# Nanobody swaps against a Chitinophagaceae cytochrome c

The target is cytochrome c from Chitinophagaceae.

Target sequence: MKKIKLALLALVLIAGTAYGQSKAAPWPEMKAFHSIMAGTFHPAEGGDLKPLRAKADSLFLAAKTWQSSKIPADFKPKETTETLEKLVKQTSVISDKVKGNADDKELTKLISDAHDTFHKIVGECKKTGEHEGNGH

Starting nanobody, numbered sequentially along the chain: QVQLQESGGGLVQAGGSLRLSCAASAATISDYYMGWYRQAPGKERAAAAAAKAGGGTAAADSVKGRFTISRDNAKNTVYLQMNSLKPEDTAVYYCAAFPVDGSGPSYWGQGTQVTVSS

Co-folded model of the target and the binder:
């Protein structure tokens, strides 16, 4: 009885502390959007808009897919919903502007603004994990 | 309120074609972003194509040049023409409607199976 209780308690404590320090909850749709955002934004910072022109549709579709997914418990629901709506609108505009042959200067501003919106979601819309809780 | 009904899925050989249909009721599709999504076995649901409310379309890189989304406002229906099908296109395909103004819910159909055999 004592050995079983100690083992279960030790497993819970070890798992809780190890995982609590090193992992965030997964959000696959965010990671998918981030991959396309990084692959389009970083080249644009260096003056190369060809990746964005090639992937503007995929960027918009990834934003729409992200918007339709379940918001994880460690994100603020209202702020996350509102900011994802903004991101979808921004990426839709980028898709339209690429099709309309907008110049590199306009597209650079648009992807930079979308990048800022993305960072607002992953930074400011995430609940601060200061600790604790006992709660559970 | 919007109800979406997909049809046109089935079994097709690689290199073949299918046309999916999505009939909408209880709302006019011209007020929505309309999309086709797919979920392959063991994968997350991903967008394949979208038709924007103001006109224009988007297609995922993996289907660009092979899949074409279109609207028929008179029939309140959206289509996905799928050409040059590959085994990797095997998935359940879902129709979706997203509000233009970002307010209110998104709507999803029940899905239709597409199986592409080699």
């Amino acid at each position: 009885m004592k050995k079983i209780k100690l083992a279960l308690l030790a497993l819970v404590l070890i798992a809780g502390t190890a995982y609590g320090q090193s992992k965030a909850a997964p959000w696959p749709e965010m990671k998918a959007f981030h991959s396309i955002m990084a692959g389009t934004f970083h080249p644009a910072e260096g003056g190369d808009l060809k990746p964005l022109r090639a992937k503007a549709d995929s960027l918009f579709l990834a934003a729409k897919t992200w918007q339709s997914s379940k918001i994880p418990a460690d994100f603020k629901p209202k702020e996350t919903t509102e900011t994802l709506e903004k991101l979808v609108k921004q990426t839709s505009v980028i898709s339209d502007k690429v099709k309309g042959n907008a110049d590199d200067k306009e597209l650079t501003k648009l992807i930079s603004d979308a990048h800022d919106t993305f960072h607002k979601i992953v930074g400011e819309c995430k609940k601060t994990g200061e600790h604790e809780g006992n709660g559970h | 309120q919007v109800q979406l009904q997909e049809s046109g899925g089935g079994l097709v050989q690689a290199g073949g074609s299918l046309r999916l249909s999505c009939a909408a009721s209880a709302a006019t599709i011209s007020d929505y972003y309309m999309g086709w999504y797919r979920q392959a076995p063991g994968k997350e649901r991903a967008a394949a194509a979208a038709a924007k409310a103001g006109g224009g379309t988007a297609a995922a890189d993996s289907v660009k040049g092979r899949f074409t989304i279109s609207r028929d406002n008179a029939k309140n229906t959206v289509y996905l023409q799928m050409n040059s099908l590959k085994p990797e296109d095997t998935a359940v395909y879902y129709c979706a409607a997203f509000p233009v103004d970002g307010s209110g819910p998104s709507y999803w159909g029940q899905g239709t199976q597409v199986t592409v055999s080699s």

All structures and binding changes described here are computed predictions, not experimental observations.

## Trial 1: p.Val100Gly

Swapping Val100 in the binder's CDR3 loop for glycine is predicted to stabilize the complex. Neither residue keeps a lasting contact with the target, so the contacts do not explain the gain. Glycine allows backbone angles that valine cannot easily adopt, which may help the loop settle. This variant becomes the incumbent.

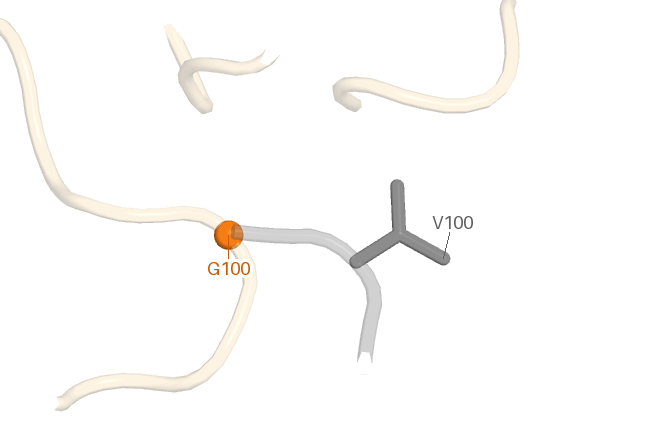
Close-up of p.Val100Gly, with the old side chain gray and the new one orange; target residues, blue in these close-ups, are too distant to appear here. Each close-up shows one of several predicted models, with close polar atoms joined by dashes; the text goes by what most predictions agree on, which may be fewer bonds.

## Trial 2: p.Lys52Asn

With asparagine replacing Lys52 in CDR2, predicted affinity falls sharply. The lysine lies against the target's Phe60, hydrogen-bonds to its Ser92 and forms a salt bridge with its Asp96. Asparagine is shorter and uncharged, so it probably cannot serve all these partners. The variant cannot be placed reliably on the target, leaving its own contacts unknown.

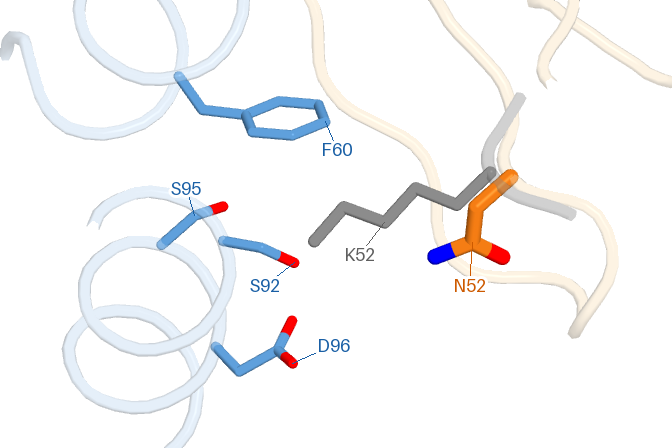
The p.Lys52Asn variant laid onto the earlier pose, with target Phe60, Ser92, Ser95 and Asp96.

## Trial 3: p.Asp101Ser

Serine in place of CDR3's Asp101 leaves predicted affinity about level. Both residues only graze the target's Glu85. Removing a negative charge near a glutamate might seem helpful, but the encounter is apparently too glancing to matter. The incumbent stays.

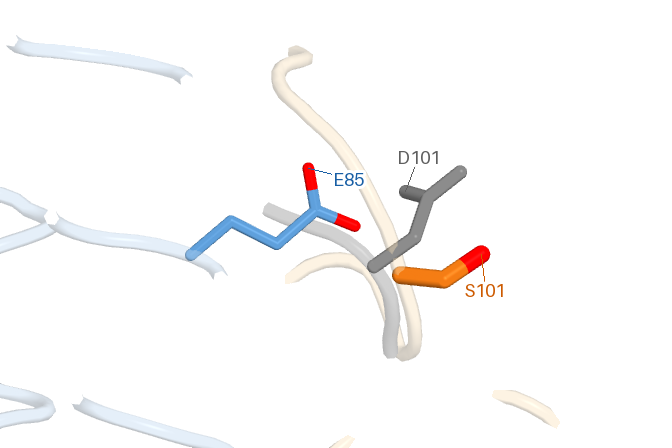
Close-up of p.Asp101Ser near target Glu85, with the old binder laid onto the new pose.

## Trial 4: p.Lys52Arg

Arginine at CDR2 position 52 makes a much poorer predicted binder. It keeps the contact with target Phe60 and the salt bridge to Asp96, but loses the hydrogen bond to Ser92 and brings its positive charge near the target's Lys99. Elsewhere, binder Phe98 leaves target Ser68, and binder Glu44 approaches the similarly charged target Glu29. Taken with the asparagine result, this suggests that the site needs lysine's shape as well as its charge.

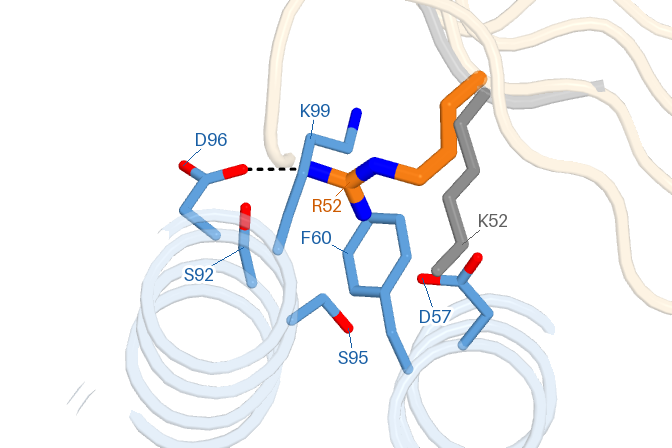
Close-up of p.Lys52Arg with target Asp57, Phe60, Ser92, Ser95, Asp96 and Lys99, the old binder laid onto the new pose.

## Trial 5: p.Ala50Ser

Changing Ala50 in CDR2 to serine is predicted to destabilize the complex severely. The alanine only brushes the target's Leu61, and the variant has no dependable modelled position. So light a contact hardly explains the loss, though a hydroxyl may be costly to bury beside a hydrophobic leucine.

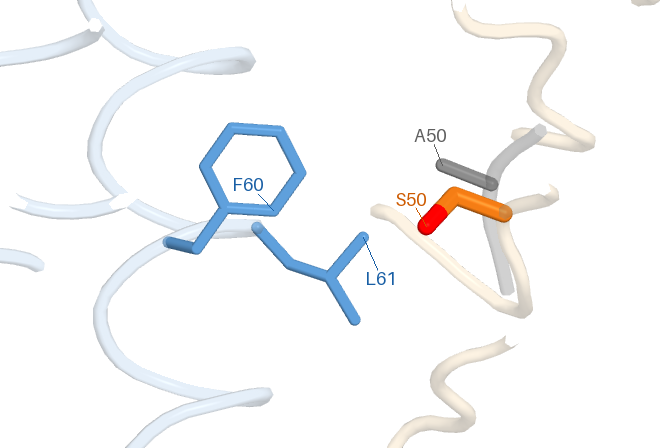
Close-up of p.Ala50Ser with target Phe60 and Leu61.

## Trial 6: p.Tyr33Trp

Tryptophan in place of CDR1's Tyr33 scores far below the incumbent in the prediction. Tyrosine rests against both Phe60 and Lys64 of the target, whereas tryptophan keeps only Phe60. Binder Lys52 also loses its hold on target Phe60 and Ser92, and binder Tyr37 loses a hydrogen bond to target Thr65. The larger ring seems to unsettle its neighbors, so being aromatic is not enough.

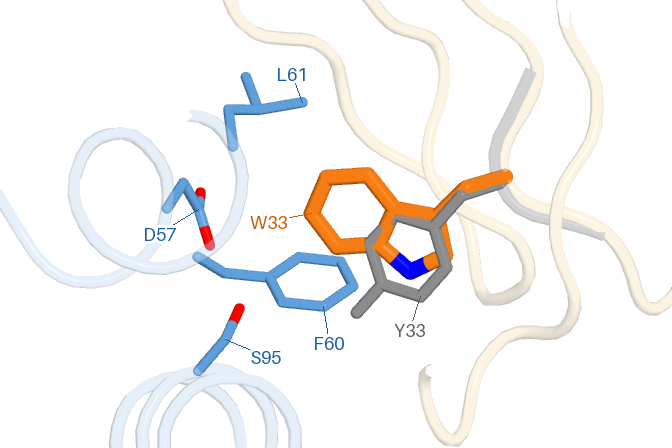
Close-up of p.Tyr33Trp with target Asp57, Phe60, Leu61 and Ser95, the old binder laid onto the new pose.

## Trial 7: p.Gly102Thr

Predicted affinity falls when Gly102 in CDR3 becomes threonine. Glycine lightly touches the target's Lys64 and Gln67, while threonine holds no consistent contact. A new hydrogen bond from the binder's own Lys64 to the backbone of target Ala54 does not compensate. The branched side chain may restrict the loop while offering the target nothing in return.

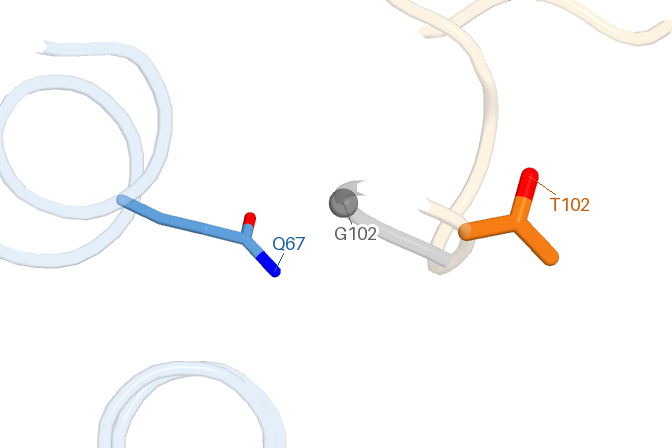
Close-up of p.Gly102Thr with target Gln67.

## Trial 8: p.Asp101His

Histidine at CDR3 position 101 is predicted to bind about as well as aspartate. The faint contact with target Glu85 disappears, while the backbone of neighboring binder Gly102 gains a hydrogen bond to that glutamate. Since serine was also neutral, this side chain appears to matter little. The swap is not kept.

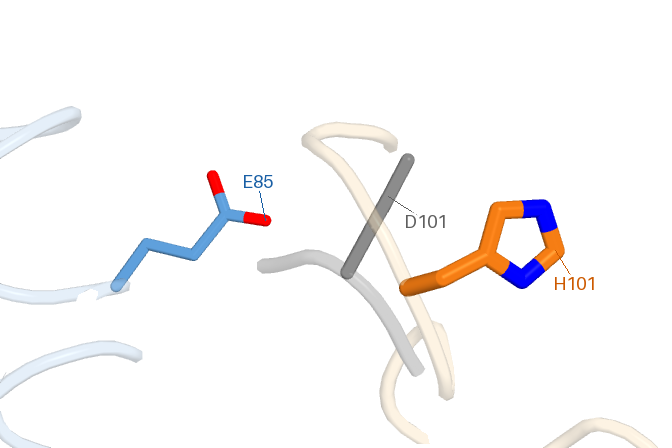
Close-up of p.Asp101His with target Glu85.

## Trial 9: p.Thr57Gly

Replacing Thr57 in CDR2 with glycine causes a steep drop in predicted affinity. Threonine hydrogen-bonds to the target's Lys99 through its backbone, and the variant's placement is too uncertain to read. Glycine has the same backbone groups, but its flexibility may keep them from staying in position.

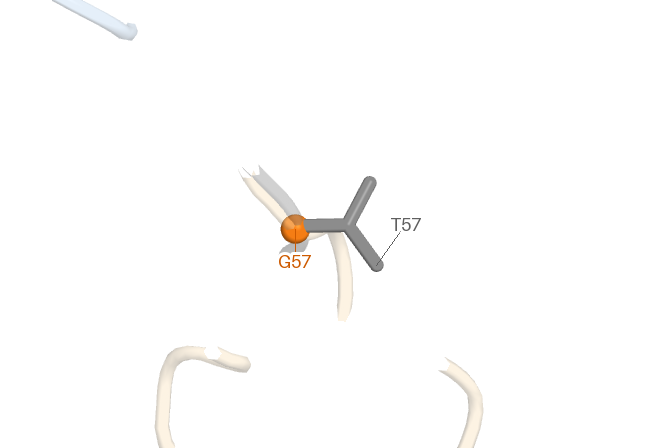
Close-up of p.Thr57Gly, with no target residue near enough to draw.

## Trial 10: p.Gly100Glu

Glutamate at CDR3 position 100 is predicted to destabilize the complex greatly. Unlike glycine, it reaches the target, through a backbone hydrogen bond to Ser92, but the nanobody sits differently. Binder Lys52 trades target Ser92 for Ser95, binder Tyr33 leaves target Lys64, and binder Ala58 leaves target Phe60. Binder Glu44 also nears target Glu29. Glycine has now outperformed both valine and glutamate, suggesting that this part of the loop works best without a side chain.

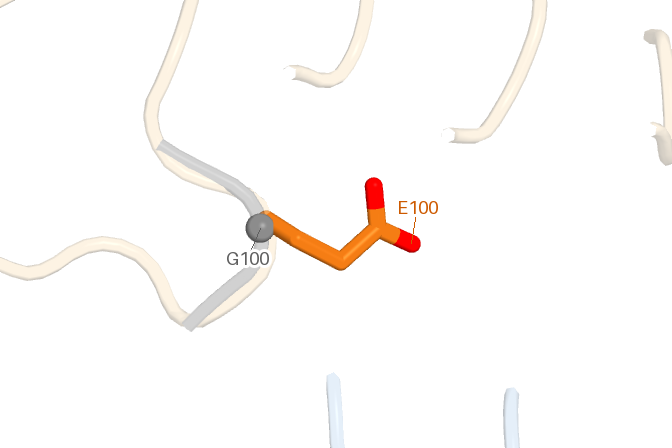
Close-up of p.Gly100Glu, with the old binder laid onto the new pose and no target residue in range.

## Trial 11: p.Pro99Tyr

Exchanging CDR3's Pro99 for tyrosine makes no clear difference to predicted affinity. Proline only skims the target's Lys64, and tyrosine finds no regular partner. Neither the proline's rigidity nor the added aromatic surface seems important here, and the incumbent is unchanged.

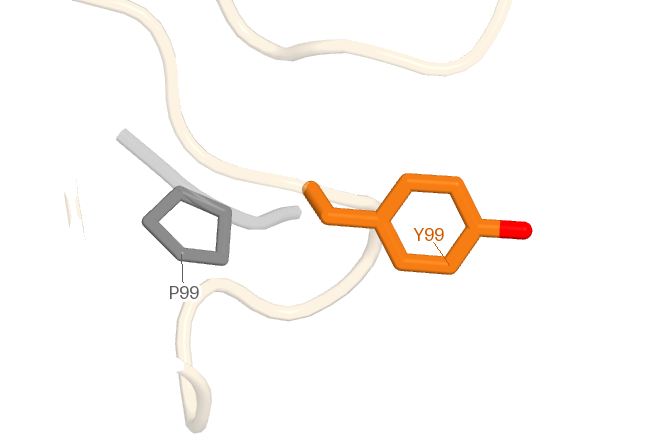
Close-up of p.Pro99Tyr, with no target residue close enough to show.

## Trial 12: p.Gly102Leu

Leucine at CDR3 position 102 gives a poorer predicted binder. In place of glycine's light contacts with target Lys64 and Gln67, it nestles against target Val88 and Lys89, whose carbon atoms suit a hydrophobic partner. However, binder Tyr33 loses target Lys64, binder Tyr37 loses its hydrogen bond to target Thr65, and binder Glu44 moves near target Glu29. The new packing apparently costs more elsewhere than it earns.

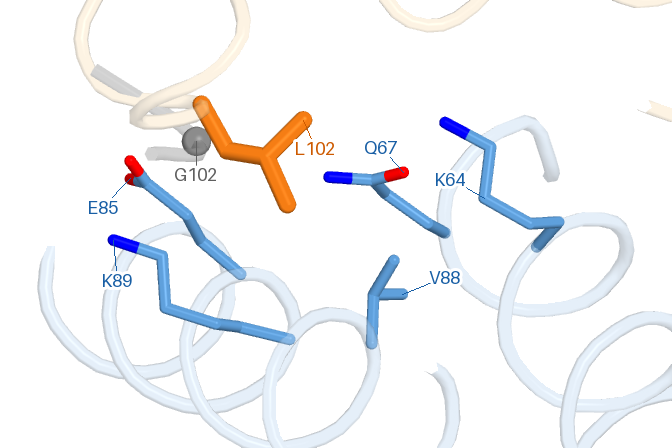
Close-up of p.Gly102Leu with target Lys64, Gln67, Glu85, Val88 and Lys89, the old binder laid onto the new pose.

## Trial 13: p.Tyr33Arg

With arginine at CDR1 position 33, predicted affinity falls. It keeps neither of tyrosine's contacts with target Phe60 and Lys64, and the nanobody repositions. Binder Tyr37 moves from target Thr65 to Lys64, and the backbone of binder Ala47 bonds to Thr65 instead. Binder Lys52 loses its bond to target Ser92, while binder Glu44 again approaches target Glu29. A flexible, positive side chain is probably a poor match for a surface made of a phenyl ring and a lysine.

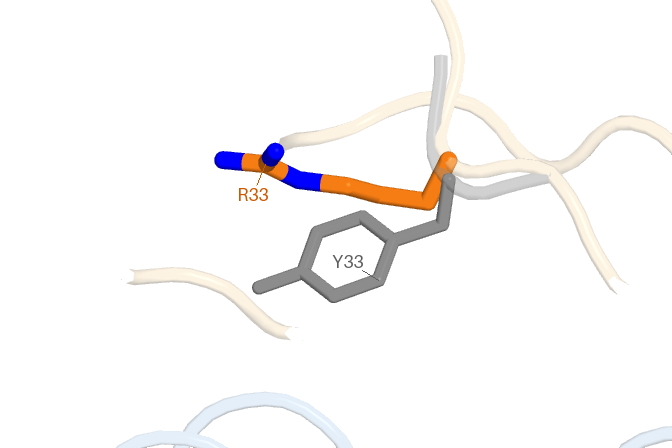
Close-up of p.Tyr33Arg, with the old binder laid onto the new pose and no target residue near enough to appear.

## Trial 14: p.Gly102Asp

Aspartate at CDR3 position 102 scores above the incumbent in the prediction. Glycine's passing contacts with target Lys64 and Gln67 become hydrogen bonds from the binder's backbone. The aspartate also lies against target Glu85, despite their like charges. Threonine and leucine made neither bond, so the gain plausibly comes from a loop arrangement that aspartate favors, perhaps helped by nearby target lysines. The new incumbent carries p.Val100Gly + p.Gly102Asp.

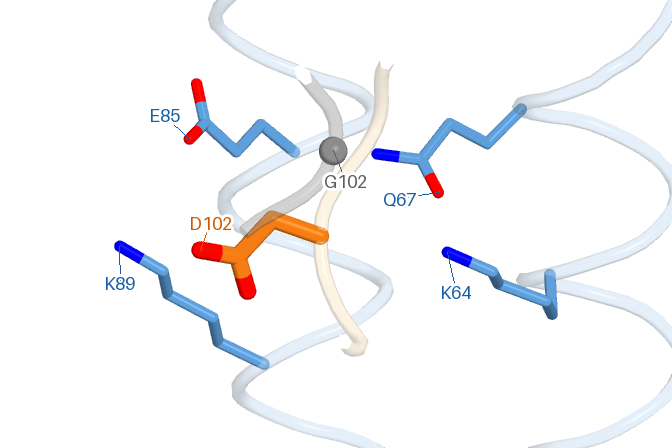
Close-up of p.Gly102Asp with target Lys64, Gln67, Glu85 and Lys89, the old binder laid onto the new pose.

## Trial 15: p.Thr57Lys

Lysine at CDR2 position 57 scores level with the incumbent for predicted binding. It preserves threonine's backbone hydrogen bond to target Lys99. Two very different side chains thus serve where glycine does not, which fits the idea that this position mainly needs a steady backbone. Threonine is retained.

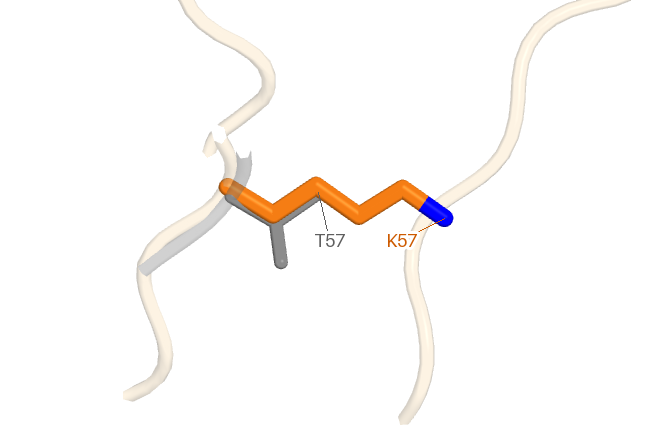
Close-up of p.Thr57Lys, with no target residue within drawing range.

## Trial 16: p.Tyr33Ile

Isoleucine at CDR1 position 33 is a far poorer predicted binder than tyrosine. It makes only marginal contact with target Phe60 and Lys64. New hydrogen bonds, from binder Lys52 to the backbone of target Ser92 and from binder Lys64 to that of target Ala54, do not rescue it. With tryptophan and arginine also losing, the site appears to want a flat ring of tyrosine's size.

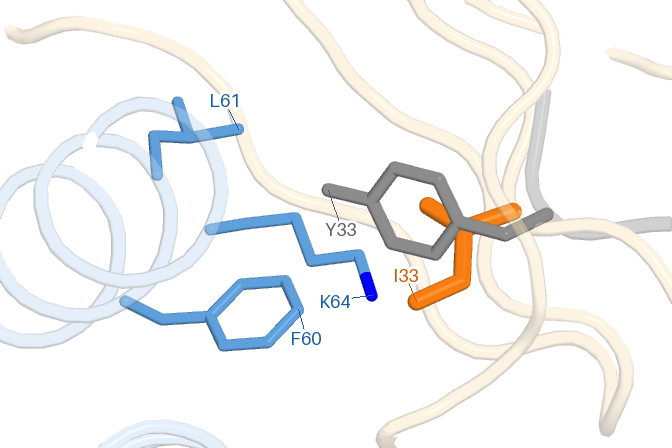
Close-up of p.Tyr33Ile with target Phe60, Leu61 and Lys64.

## Trial 17: p.Phe98Asp

Predicted affinity rises when Phe98 in CDR3 becomes aspartate. Phenylalanine leans against the target's Lys64 and Ser68, whereas aspartate forms a salt bridge with that lysine. Binder Glu44 now contacts target Glu29, binder Ala47 bonds through its backbone to target Thr65, and binder Lys52 bonds to the backbone of target Ser92. Binder Asp102 also escapes the like charge of target Glu85.

In exchange, binder Tyr37 no longer rests against target Thr65, and binder Ala59 loses its backbone bond to target Asp57. Pairing with the lysine's charge is a likely source of the gain, although these other adjustments may contribute. The swap is kept.

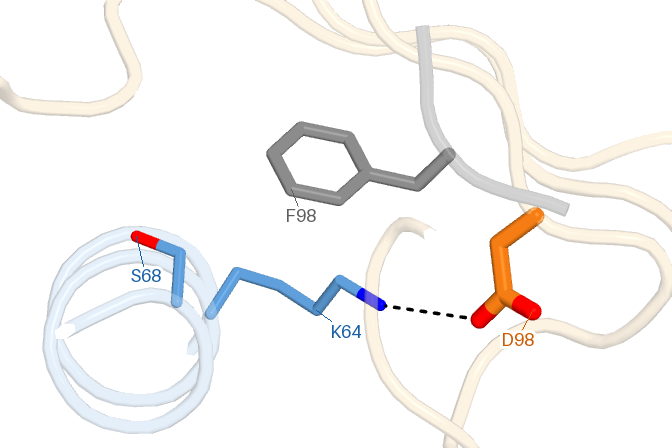
Close-up of p.Phe98Asp with target Lys64 and Ser68.

## The resulting design

The best design overall is p.Phe98Asp + p.Val100Gly + p.Gly102Asp, with every change in CDR3. It is a far better predicted binder than the starting nanobody, and its interface is modelled with confidence.

Its sequence: QVQLQESGGGLVQAGGSLRLSCAASAATISDYYMGWYRQAPGKERAAAAAAKAGGGTAAADSVKGRFTISRDNAKNTVYLQMNSLKPEDTAVYYCAADPGDDSGPSYWGQGTQVTVSS

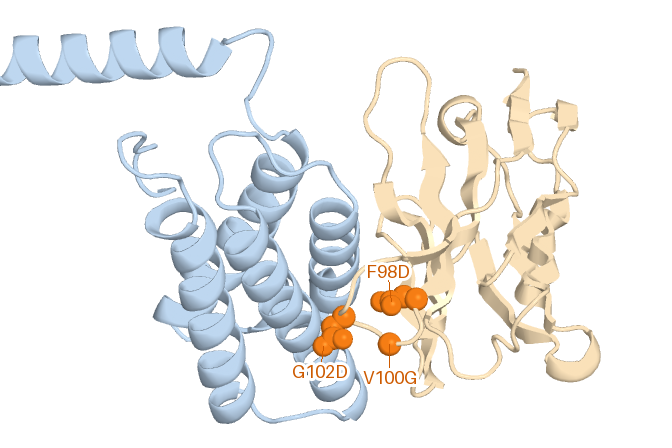
The whole final complex, with the target pale blue, the binder pale orange and the side chains that differ from the start as orange spheres.

## What this target wants from a binder

The predictions favor a binder that covers the helical surface around target Phe60, Leu61 and Lys64 and surrounds it with polar contacts. Binder Tyr33 supplies a ring against Phe60 and Lys64. Binder Lys52 lies along Phe60 and reaches target Ser92, Ser95 and Asp96. No replacement tried at either position matches the original. The models also prefer alanine to serine at binder position 50, and accept threonine or lysine at 57, whose backbone meets target Lys99.

In CDR3, the predictions favor aspartate at 98 to pair with target Lys64, glycine at 100, and aspartate at 102, which ends up bonded through its backbone to target Gln67 and resting against Val88 and Lys89. Positions 99 and 101 tolerated the swaps tried.

Other binder residues contribute to the modelled interface but were never varied. Ala47 and Ala58 sit against target Leu61, Asp61 engages target Lys55 and Ser58, Arg45 and Trp108 meet target Ser68, and Glu44 touches target Pro28 and Glu29.

The predictions argue against substituting Tyr33 or Lys52, even with similar residues, and against serine at 50, glycine at 57, valine or glutamate at 100, and threonine or leucine at 102. They also disfavor a new contact that comes at the expense of those around target Phe60 and Lys64.